Designing an antibody Fv against a sigma-70 region 4 domain

The target is the Sigma70_r4_2 domain of an RNA polymerase sigma factor from Tuwongella immobilis. Its sequence is: MEESEWARLLKPLTPHQRKILSLRYRIGLSEKEVAIMLGLSESTIGTTCAHCIRELRSLFSHTNTRLAAAS

The starting Fv is: VH: EVKLEESGGGLVQPGGSMKLSCAASGFNIRFFDIDWVRQSPEKGLEWVAEIKDKLEGGAIHYAESVKGRFTVSRDDSKSSVYLQMNSLRAEDTGIYYCSGPDFEYWGQGTLVTVSA VL: QVVLTQSPGIMSASPGEKVTITCSASSSVDYMYWFQQKPGTSPKLWIYSTRFLASGVPARFRGSGSGTSYSLTISRMEAEDAATYYCQQVDEFPATFGGGTKLEIK

The predicted pose of the binder on its target:
């Protein structure tokens, strides 16, 4: 996925949420690796990712099967 | 748990100086923007300054009303951000908050009163 | 800079009443943020990116809008919803806040 397409997909999220999702799914770091880098708990990373994916799905539920597949 | 705590407020005469501190815990402040916001009955909530994360080069920006008088700095080893306020005026009176990441978390605020 | 004008400045609502608070921007923005503040406390992020509820915010709250016109709606007023609500934009530097809407319970 192009960098600009990724940025557009995540635009509805906050900069903090976009940072976590990008590290997890664009860069490919594990939840543990992201938690260590950002100084957050591993459970916080997991919860944040799940929450954001649900919210993006609700925005694009009729038009965006790519995000659904990522979950 | 993300927590922010402001300190250093108090009473000061016009033209005076004061340094506020924002102690952060529960996240690595190097990788997040931190903002200073103030609140007064007359002007409500007013953004004051930001310090950008390391990916933004740690750039610092100020509201026009405080530019040249206020200075933001960061001490990553103490997980703290500071607001040095100089040439204070009555209109700088208010409760000062530090906020971040993304205005999601706010401290309790510290009161700054500028009065003759 | 983008000026945010909230309407009304003050309002009252009875329990169970639908409440709508508006925020008008002087130029188009992509997203609106909302904060709740009760006396003696700091602002709390309430709604982010126009429509998403912050953690712990009751489902009776809803955000909507685009461009220059945004709103916060409470489907059924509760006593605990009495507070001051602020809108905020961060799309155009500098970040700016609306003047607030004080919501009182009748």
């Amino acid at each position: 996925m192009e960098e600009s397409e990724w940025a557009r997909l995540l635009k509805p999220l906050t900069p903090h949420q976009r940072k976590i999702l990008s590290l997890r799914y664009r860069i490919g770091l594990s939840e543990k690796e992201v938690a260590i880098m950002l100084g957050l708990s591993e459970s916080t990373i997991g919860t944040t990712c799940a929450h954001c994916i649900r919210e993006l799905r609700s925005l694009f539920s009729h038009t965006n099967t790519r995000l659904a597949a990522a979950s | 748990e993300v927590k922010l705590e402001e300190s250093g407020g108090g009473l000061v005469q016009p033209g005076g100086s004061m340094k506020l501190s924002c102690a952060a815990s529960g996240f690595n402040i190097r990788f997040f923007d931190i903002d200073w916001v103030r609140q007064s009955p007359e002007k409500g909530l007013e953004w004051v300054a930001e310090i950008k994360d390391k990916l933004e080069g740690g750039a610092i920006h100020y509201a026009e009303s405080v530019k040249g008088r206020f200075t933001v700095s960061r001490d990553d080893s103490k997980s703290s951000v500071y607001l040095q306020m100089n040439s204070l005026r009555a209109e700088d009176t208010g409760i000062y908050y530090c906020s971040g990441p993304d205005f999601e978390y706010w401290g309790q605020g510290t009161l700054v009163t500028v009065s003759a | 800079q983008v000026v945010l004008t909230q309407s009304p400045g003050i309002m009252s609502a009875s329990p169970g009443e639908k409440v709508t608070i508006t925020c008008s921007a002087s130029s188009s923005v992509d997203y609106m943020y909302w904060f709740q503040q009760k006396p003696g406390t700091s602002p709390k992020l309430w709604i982010y990116s126009t429509r998403f509820l912050a953690s712990g915010v009751p489902a009776r709250f809803r955000g909507s809008g685009s461009g220059t016109s945004y709103s916060l709606t409470i489907s059924r007023m509760e006593a605990e919803d009495a507070a001051t609500y602020y809108c905020q934009q961060v799309d155009e530097f500098p970040a700016t806040f609306g003047g607030g809407t004080k919501l009182e319970i009748k």

The site on the target comprises the helical residues Lys11, Pro15, His16, Gln17, Lys19, Ile36, Met37, Leu38, Glu55, Ser58 and Leu59, and the loop residues Pro12, Thr14, Gly39 and Leu40. Nothing here is measured: all structures and outcomes are computed predictions.

Numbering is sequential along each chain. Binder residues are labelled VH or VL, and unlabelled residues belong to the target. Each round mutates the running best, initially the starting Fv, and its mutations are carried forward only if they improve on it.

Round 1 combines VH D102N in CDR-H3, VL Y31V in CDR-L1 and VL L53M in CDR-L2. The starting Fv cannot be placed reliably on the target, so the old residues have no assignable contacts. The set is predicted to be damaging. The variant is also unplaced, leaving no structural explanation.

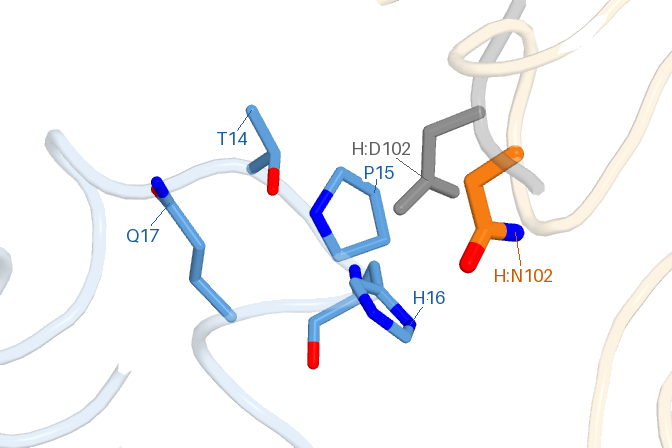
VH D102N is shown with the old side chain in gray, the new one in orange, and target Thr14, Pro15, His16 and Gln17 in blue. Only one of the repeated predictions is pictured each time, with dashes for its possible hydrogen bonds; the text counts only contacts that most of the models share.

Round 2 replaces the same aspartate with a small hydroxyl side chain, VH D102S, and adds a hydroxyl to a CDR-L2 ring, VL F52Y. The modelled interaction gets weaker, with no dependable contacts to say why.

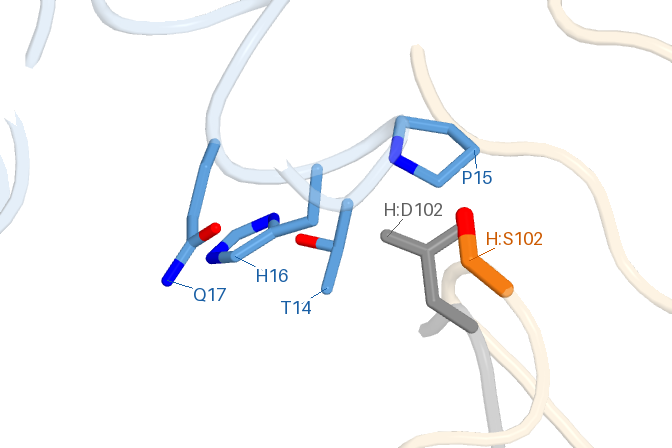
VH D102S appears beside target Thr14, Pro15, His16 and Gln17.

Round 3 changes each heavy-chain CDR through VH F32G, VH D53S and VH P101K, again at residues without known partners. This is predicted to be damaging. Gaining a glycine and losing a proline might loosen the loops, but the complex is too uncertain to tell.

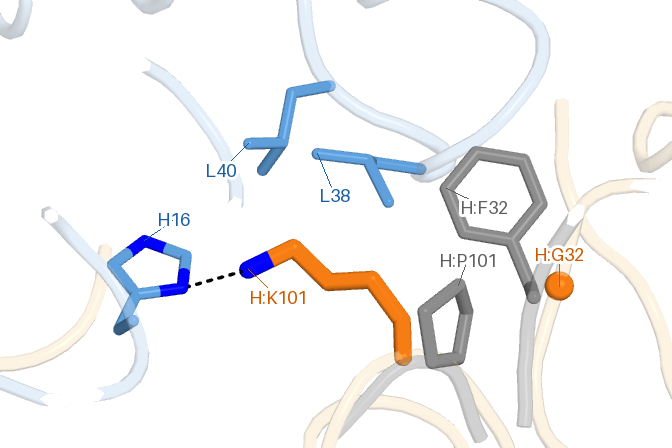
VH F32G and VH P101K are shown near target His16, Leu38 and Leu40, with the old binder overlaid on the new pose.

Round 4 joins VH D102N to two tyrosine replacements, VL Y31H and the framework mutation VL Y48R. The result is a weaker modelled interaction, and neither version settles into a clear position on the target.

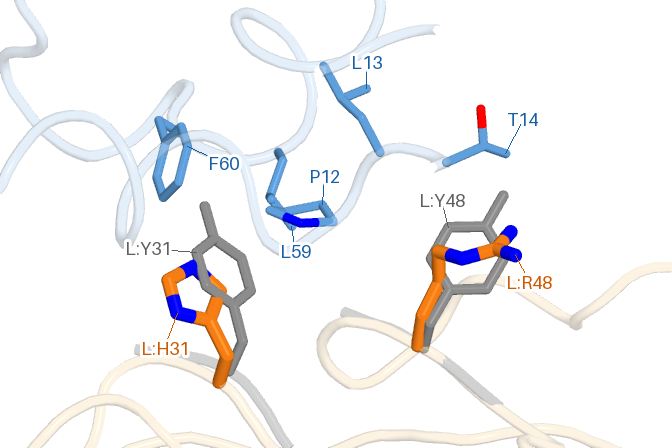
VL Y48R and VL Y31H are shown near target Pro12, Thr14 and Leu59, with the old binder overlaid on the new pose.

Round 5 makes VH F27L and VH F31Y in CDR-H1 and VH P101I in CDR-H3, where the old contacts are likewise undefined. The set is predicted to be advantageous and becomes the running best. The Fv now has a credible position: VH Tyr31 lies against Met37 and Leu38 while its backbone hydrogen-bonds to Lys19, VH Ile101 rests on His16, and VH Leu27 grazes Leu38, Gly39 and Leu40. Covering this largely nonpolar surface probably helps, although no single mutation can take the credit.

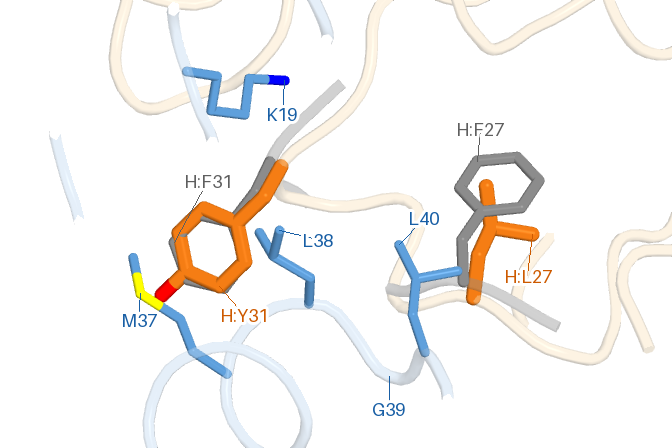
VH F31Y and VH F27L are drawn with target Lys19, Met37, Leu38, Gly39 and Leu40.

Round 6 introduces VH G26N, VH N28Y and VH D102A. VH Gly26 only brushes Gly39 and Leu40, whereas VH Asn28 hydrogen-bonds to the backbone of Met37 and Leu38. VH Asp102 lies along Thr14, Pro15 and His16, bonding to Thr14 and the His16 backbone. The modelled interaction gets much weaker, and the Fv loses its defined position. Alanine cannot make the aspartate's side-chain hydrogen bonds, a plausible cause, though the bulkier CDR-H1 may contribute.

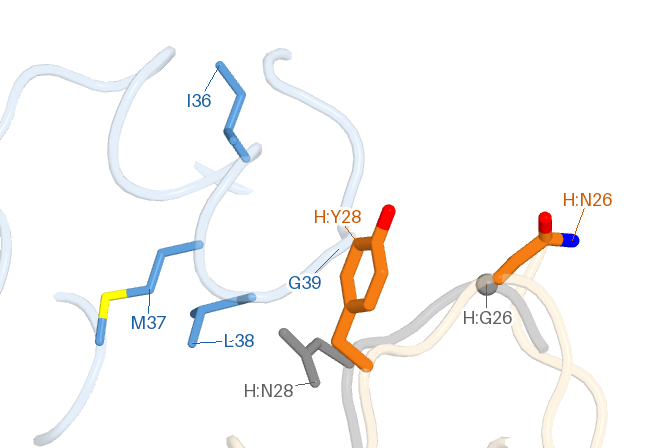
VH N28Y and VH G26N are overlaid on the earlier pose beside target Ile36, Met37, Leu38 and Gly39.

Round 7 places two leucines, VH Y31L and VL S49L. The tyrosine covers Met37 and Leu38, and the CDR-L2 serine sits just within reach of Pro12 and Thr14. The pair is predicted to be severely damaging. No reliable complex remains, perhaps because leucine replaces a broad ring poorly or crowds the serine's space.

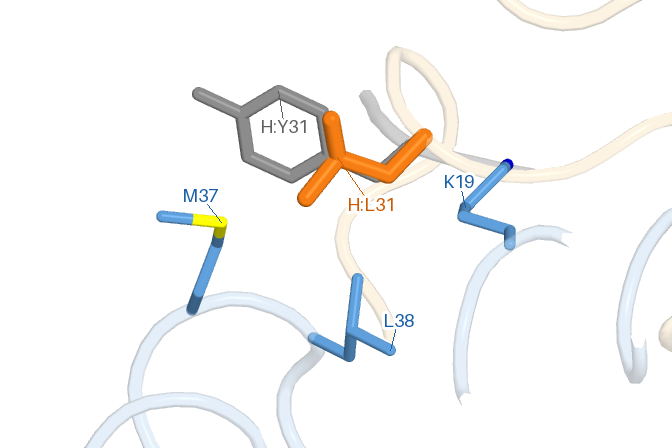
VH Y31L is shown with target Lys19, Met37 and Leu38.

Round 8 tests VH F32H, VH G58S and VL Y33V. VH Phe32 contacts His16, Leu38 and Leu40, VH Gly58 has no lasting partner, and VL Tyr33 skims Thr14. The modelled interaction gets stronger, so all three are kept. VH His32 stays against Leu38 and hydrogen-bonds to its backbone, while the other new residues make no stable contact. Elsewhere, VH Leu55 meets Lys19 and VH Tyr31 loses its packing on Leu38. A ring that can also satisfy exposed backbone may suit this spot better than a purely nonpolar one, but the histidine is not tested alone.

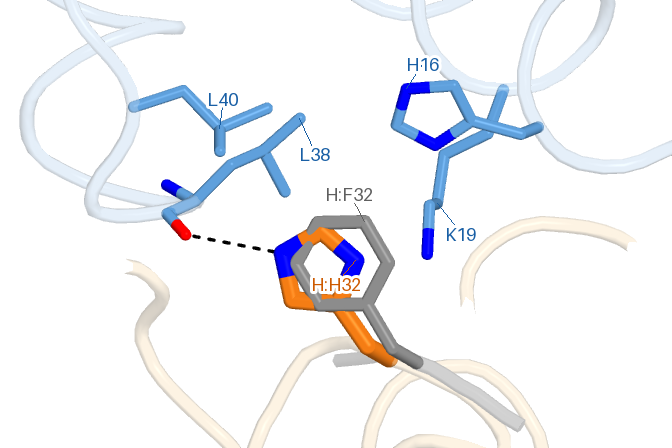
VH F32H appears among target His16, Lys19, Leu38 and Leu40.

Round 9 enlarges two CDR-H1 residues with VH N28F and VH Y31W. The asparagine bonds to the backbone of Met37 and Leu38, and the tyrosine touches Met37 and Lys19. A much weaker modelled interaction follows. VH Phe28 keeps the main-chain bond to Leu38 but loses the bond to Met37, while VH Trp31 bonds to that backbone and covers Met37 and Leu38. Losing the small amide may matter, but these contacts do not readily explain so large a drop.

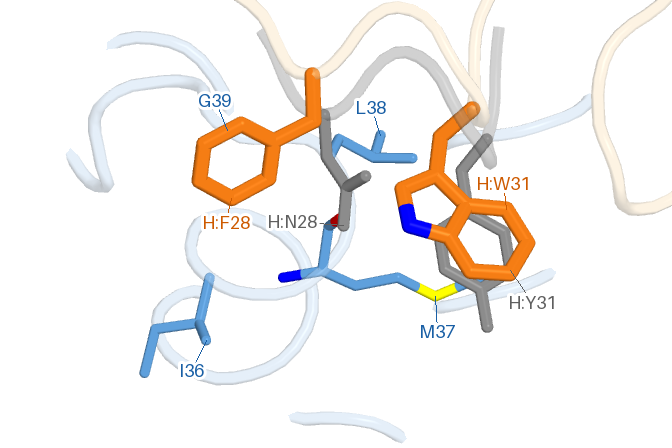
VH N28F and VH Y31W are drawn beside target Ile36, Met37, Leu38 and Gly39.

Round 10 removes one ring hydroxyl and adds another, through VL Y31F and VL F93Y. VL Tyr31 rests against Lys11 and Pro12, and VL Phe93 in CDR-L3 has no persistent contact. The pair is predicted to be advantageous and joins the running best. VL Phe31 keeps the same partners and VL Tyr93 gains none. The hydroxyl at VL 31 thus seems dispensable, though the contacts leave the gain unexplained.

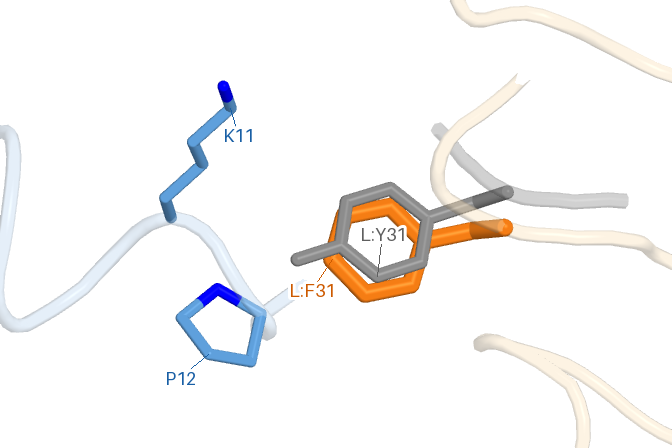
VL Y31F is shown against target Lys11 and Pro12.

Round 11 replaces three charged residues through VH R30Q, VH D33Y and VH K54I. Only VH Asp33 reaches the target, lightly, at Pro15 and Lys19. The modelled interaction strengthens, and the mutations are carried forward. VH Tyr33 now lies on Pro15, while VH Gln30 and VH Ile54 stay uninvolved. Nearby, VH Asn28 adds a bond to the Ile36 backbone and a contact with Gly39. Aromatic rings pack well against proline, which may account for part of the shared gain.

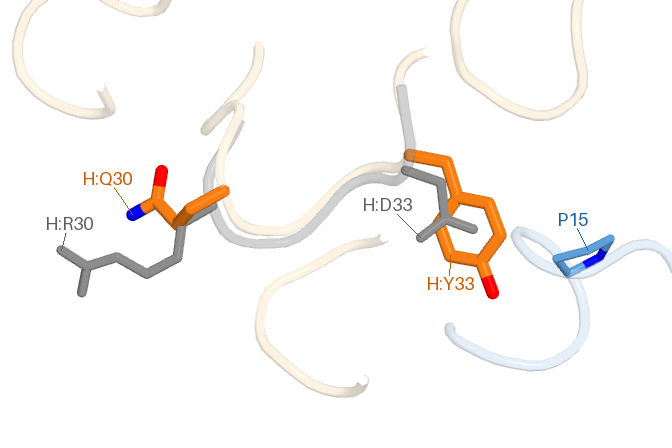
VH D33Y and VH R30Q are shown with target Pro15.

Round 12 pairs VH G26H, at the fringe of Gly39 and Leu40, with VH Y33L, which replaces the ring on Pro15. This is predicted to be strongly damaging. VH His26 remains peripheral, VH Leu33 leaves Pro15 and merely grazes Lys19, and VH His32 loses a contact it has by now made with Leu40. That fits a need for the ring, although the glycine's backbone freedom could also matter.

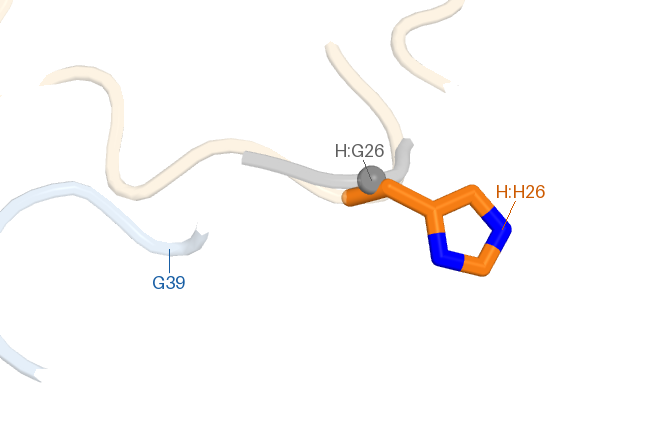
VH G26H is drawn near target Gly39.

Round 13 applies VH Y31K and VH D102A. In the running best, the tyrosine covers both Met37 and Leu38, and the aspartate bonds to Thr14 and the His16 backbone. The modelled interaction becomes far weaker, with no trustworthy placement. The likely cost is giving up aromatic packing and a polar anchor together.

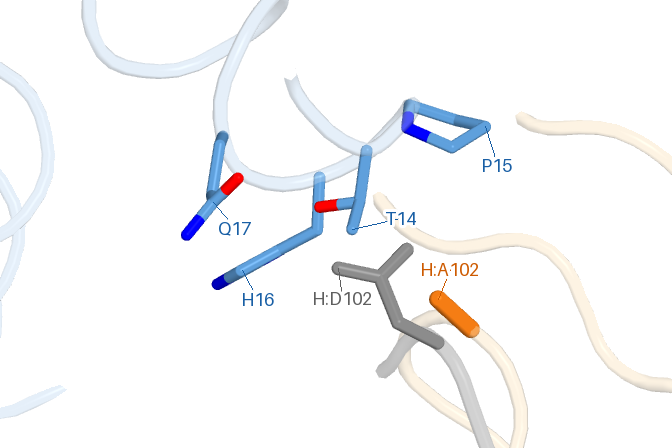
VH D102A is overlaid on the earlier pose near target Thr14, Pro15, His16 and Gln17.

Round 14 exchanges two aspartates, with VH D53R in CDR-H2 and VH D102P. The first forms a salt bridge with Lys19, and the second holds Thr14 and His16. The pair is predicted to be very damaging, and the complex becomes uncertain. Arginine would put a positive charge beside Lys19, while proline's side chain cannot hydrogen-bond, so either could be responsible.

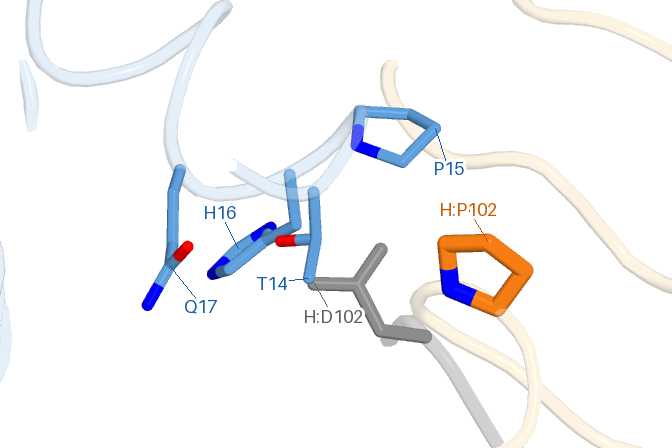
VH D102P is overlaid on the earlier pose beside target Thr14, Pro15, His16 and Gln17.

Round 15 brings VH L27P, VH N28K and VL S49G. VH Leu27 skirts Leu38 through Leu40, VH Asn28 bonds along the backbone from Ile36 to Leu38, and VL Ser49 now bonds to the Pro12 backbone. The modelled interaction weakens sharply. VH Pro27 stays marginal, VH Lys28 keeps the Ile36 and Leu38 bonds but loses Met37 and Gly39, and VL Gly49 loses its contact. Short polar side chains probably fit these backbone groups better, and proline may also strain CDR-H1.

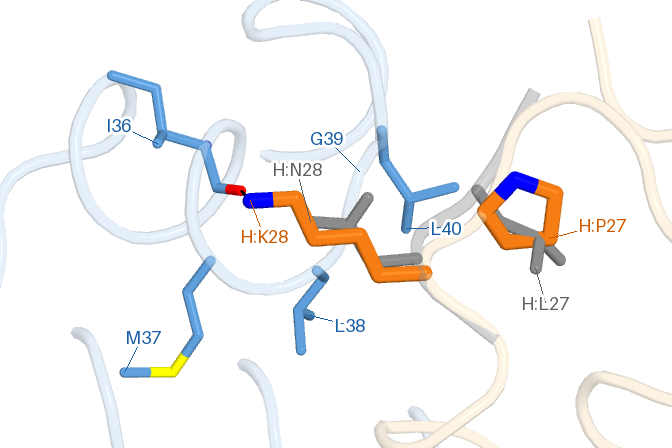
VH N28K and VH L27P are shown along target Ile36 through Leu40.

Round 16 combines VH L27R, VH Y33F and VH D102V. The old residues respectively skirt Leu38 through Leu40, cover Pro15, and bond to Thr14 and His16. The set is predicted to be highly damaging and leaves the Fv without a clear position. Nonpolar valine at a hydrogen-bonding site is a reasonable suspect, so little can be concluded about phenylalanine at VH 33.

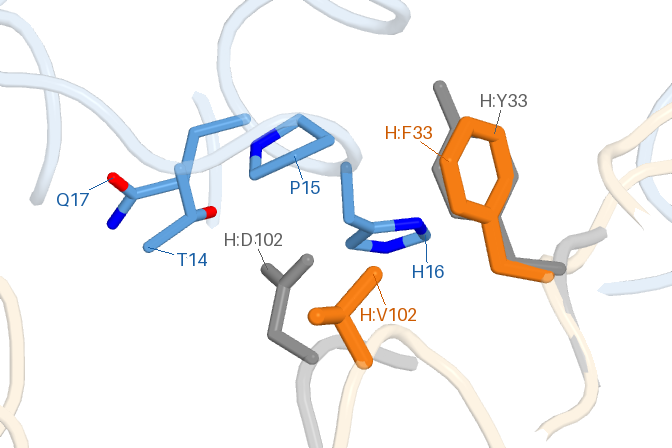
VH D102V and VH Y33F are overlaid on the earlier pose with target Thr14, Pro15, His16 and Gln17.

Round 17 lengthens the acid beside Thr14 and His16 through VH D102E. It also makes VL Y48L, at a tyrosine that contacts Thr14 and Glu55 and hydrogen-bonds to the latter. The modelled interaction gets much weaker. VH Glu102 keeps the His16 backbone bond but loses Thr14, and VL Leu48 only brushes Thr14 and Gln17. Reach may matter as well as charge at VH 102, though the lost tyrosine could equally explain the result.

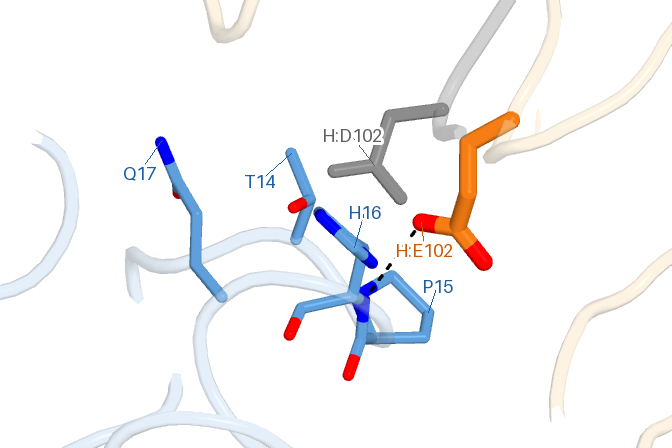
VH D102E appears with target Thr14, Pro15, His16 and Gln17.

Round 18 shrinks three side chains with VH I101V, VH D102G and VL Y48L. The isoleucine rests on His16, the aspartate bonds to Thr14 and His16, and the tyrosine spans Thr14 and Glu55. Together they are predicted to be severely damaging. The Fv shifts: VH Val101 meets Leu40 instead, and VH Gly102 and VL Leu48 make only glancing contact. VH Asn28 also loses its main-chain bond to Leu38, and VL Phe52 leaves Glu55, suggesting that the replaced residues help align the wider interface.

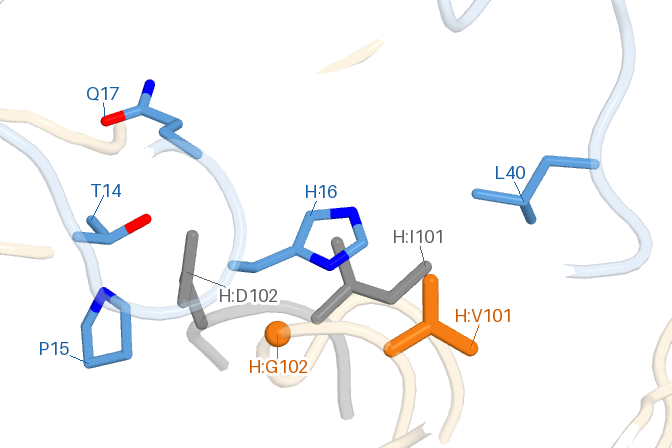
VH D102G and VH I101V are drawn with target Thr14 through Gln17 and Leu40.

The best design overall comes from round 11, and its modelled interaction is far stronger than that of the starting Fv. It carries F27L, R30Q, F31Y, F32H, D33Y, K54I, G58S and P101I in VH, and Y31F, Y33V and F93Y in VL. Its sequence is: VH: EVKLEESGGGLVQPGGSMKLSCAASGLNIQYHYIDWVRQSPEKGLEWVAEIKDILEGSAIHYAESVKGRFTVSRDDSKSSVYLQMNSLRAEDTGIYYCSGIDFEYWGQGTLVTVSA VL: QVVLTQSPGIMSASPGEKVTITCSASSSVDFMVWFQQKPGTSPKLWIYSTRFLASGVPARFRGSGSGTSYSLTISRMEAEDAATYYCQQVDEYPATFGGGTKLEIK

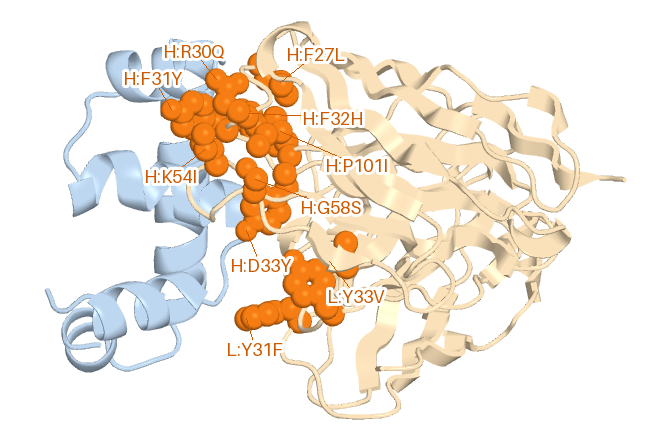
The final complex is shown with the target in pale blue, the binder in pale orange and the side chains that differ from the start as orange spheres.

For this target, the predictions favor compact polar side chains facing exposed backbone: VH Asn28 and VH His32 along Ile36 to Leu38, VL Ser49 at Pro12, and VH Asp102 at His16, where it also bonds to Thr14. Around these they favor aromatic or nonpolar packing, with VH Tyr31 on Met37 and Leu38, VH Tyr33 on Pro15, VH Ile101 on His16, VH Leu55 on Lys19, VL Phe31 on Lys11 and Pro12, and VL Phe52 on Glu55 and Leu59. The framework residue VL Tyr48 offers Glu55 both a ring and a hydroxyl, while VH Asp53 and VL Asp30 pair with Lys19 and Lys11 respectively.

The predictions disfavor replacing VH Asp102, enlarging VH Asn28, exchanging VH Tyr31 or VL Ser49, removing the ring at VH 33 or VL 48, and reversing the charge at VH 53. Because every round changes several residues, each of these preferences is inferred from combinations.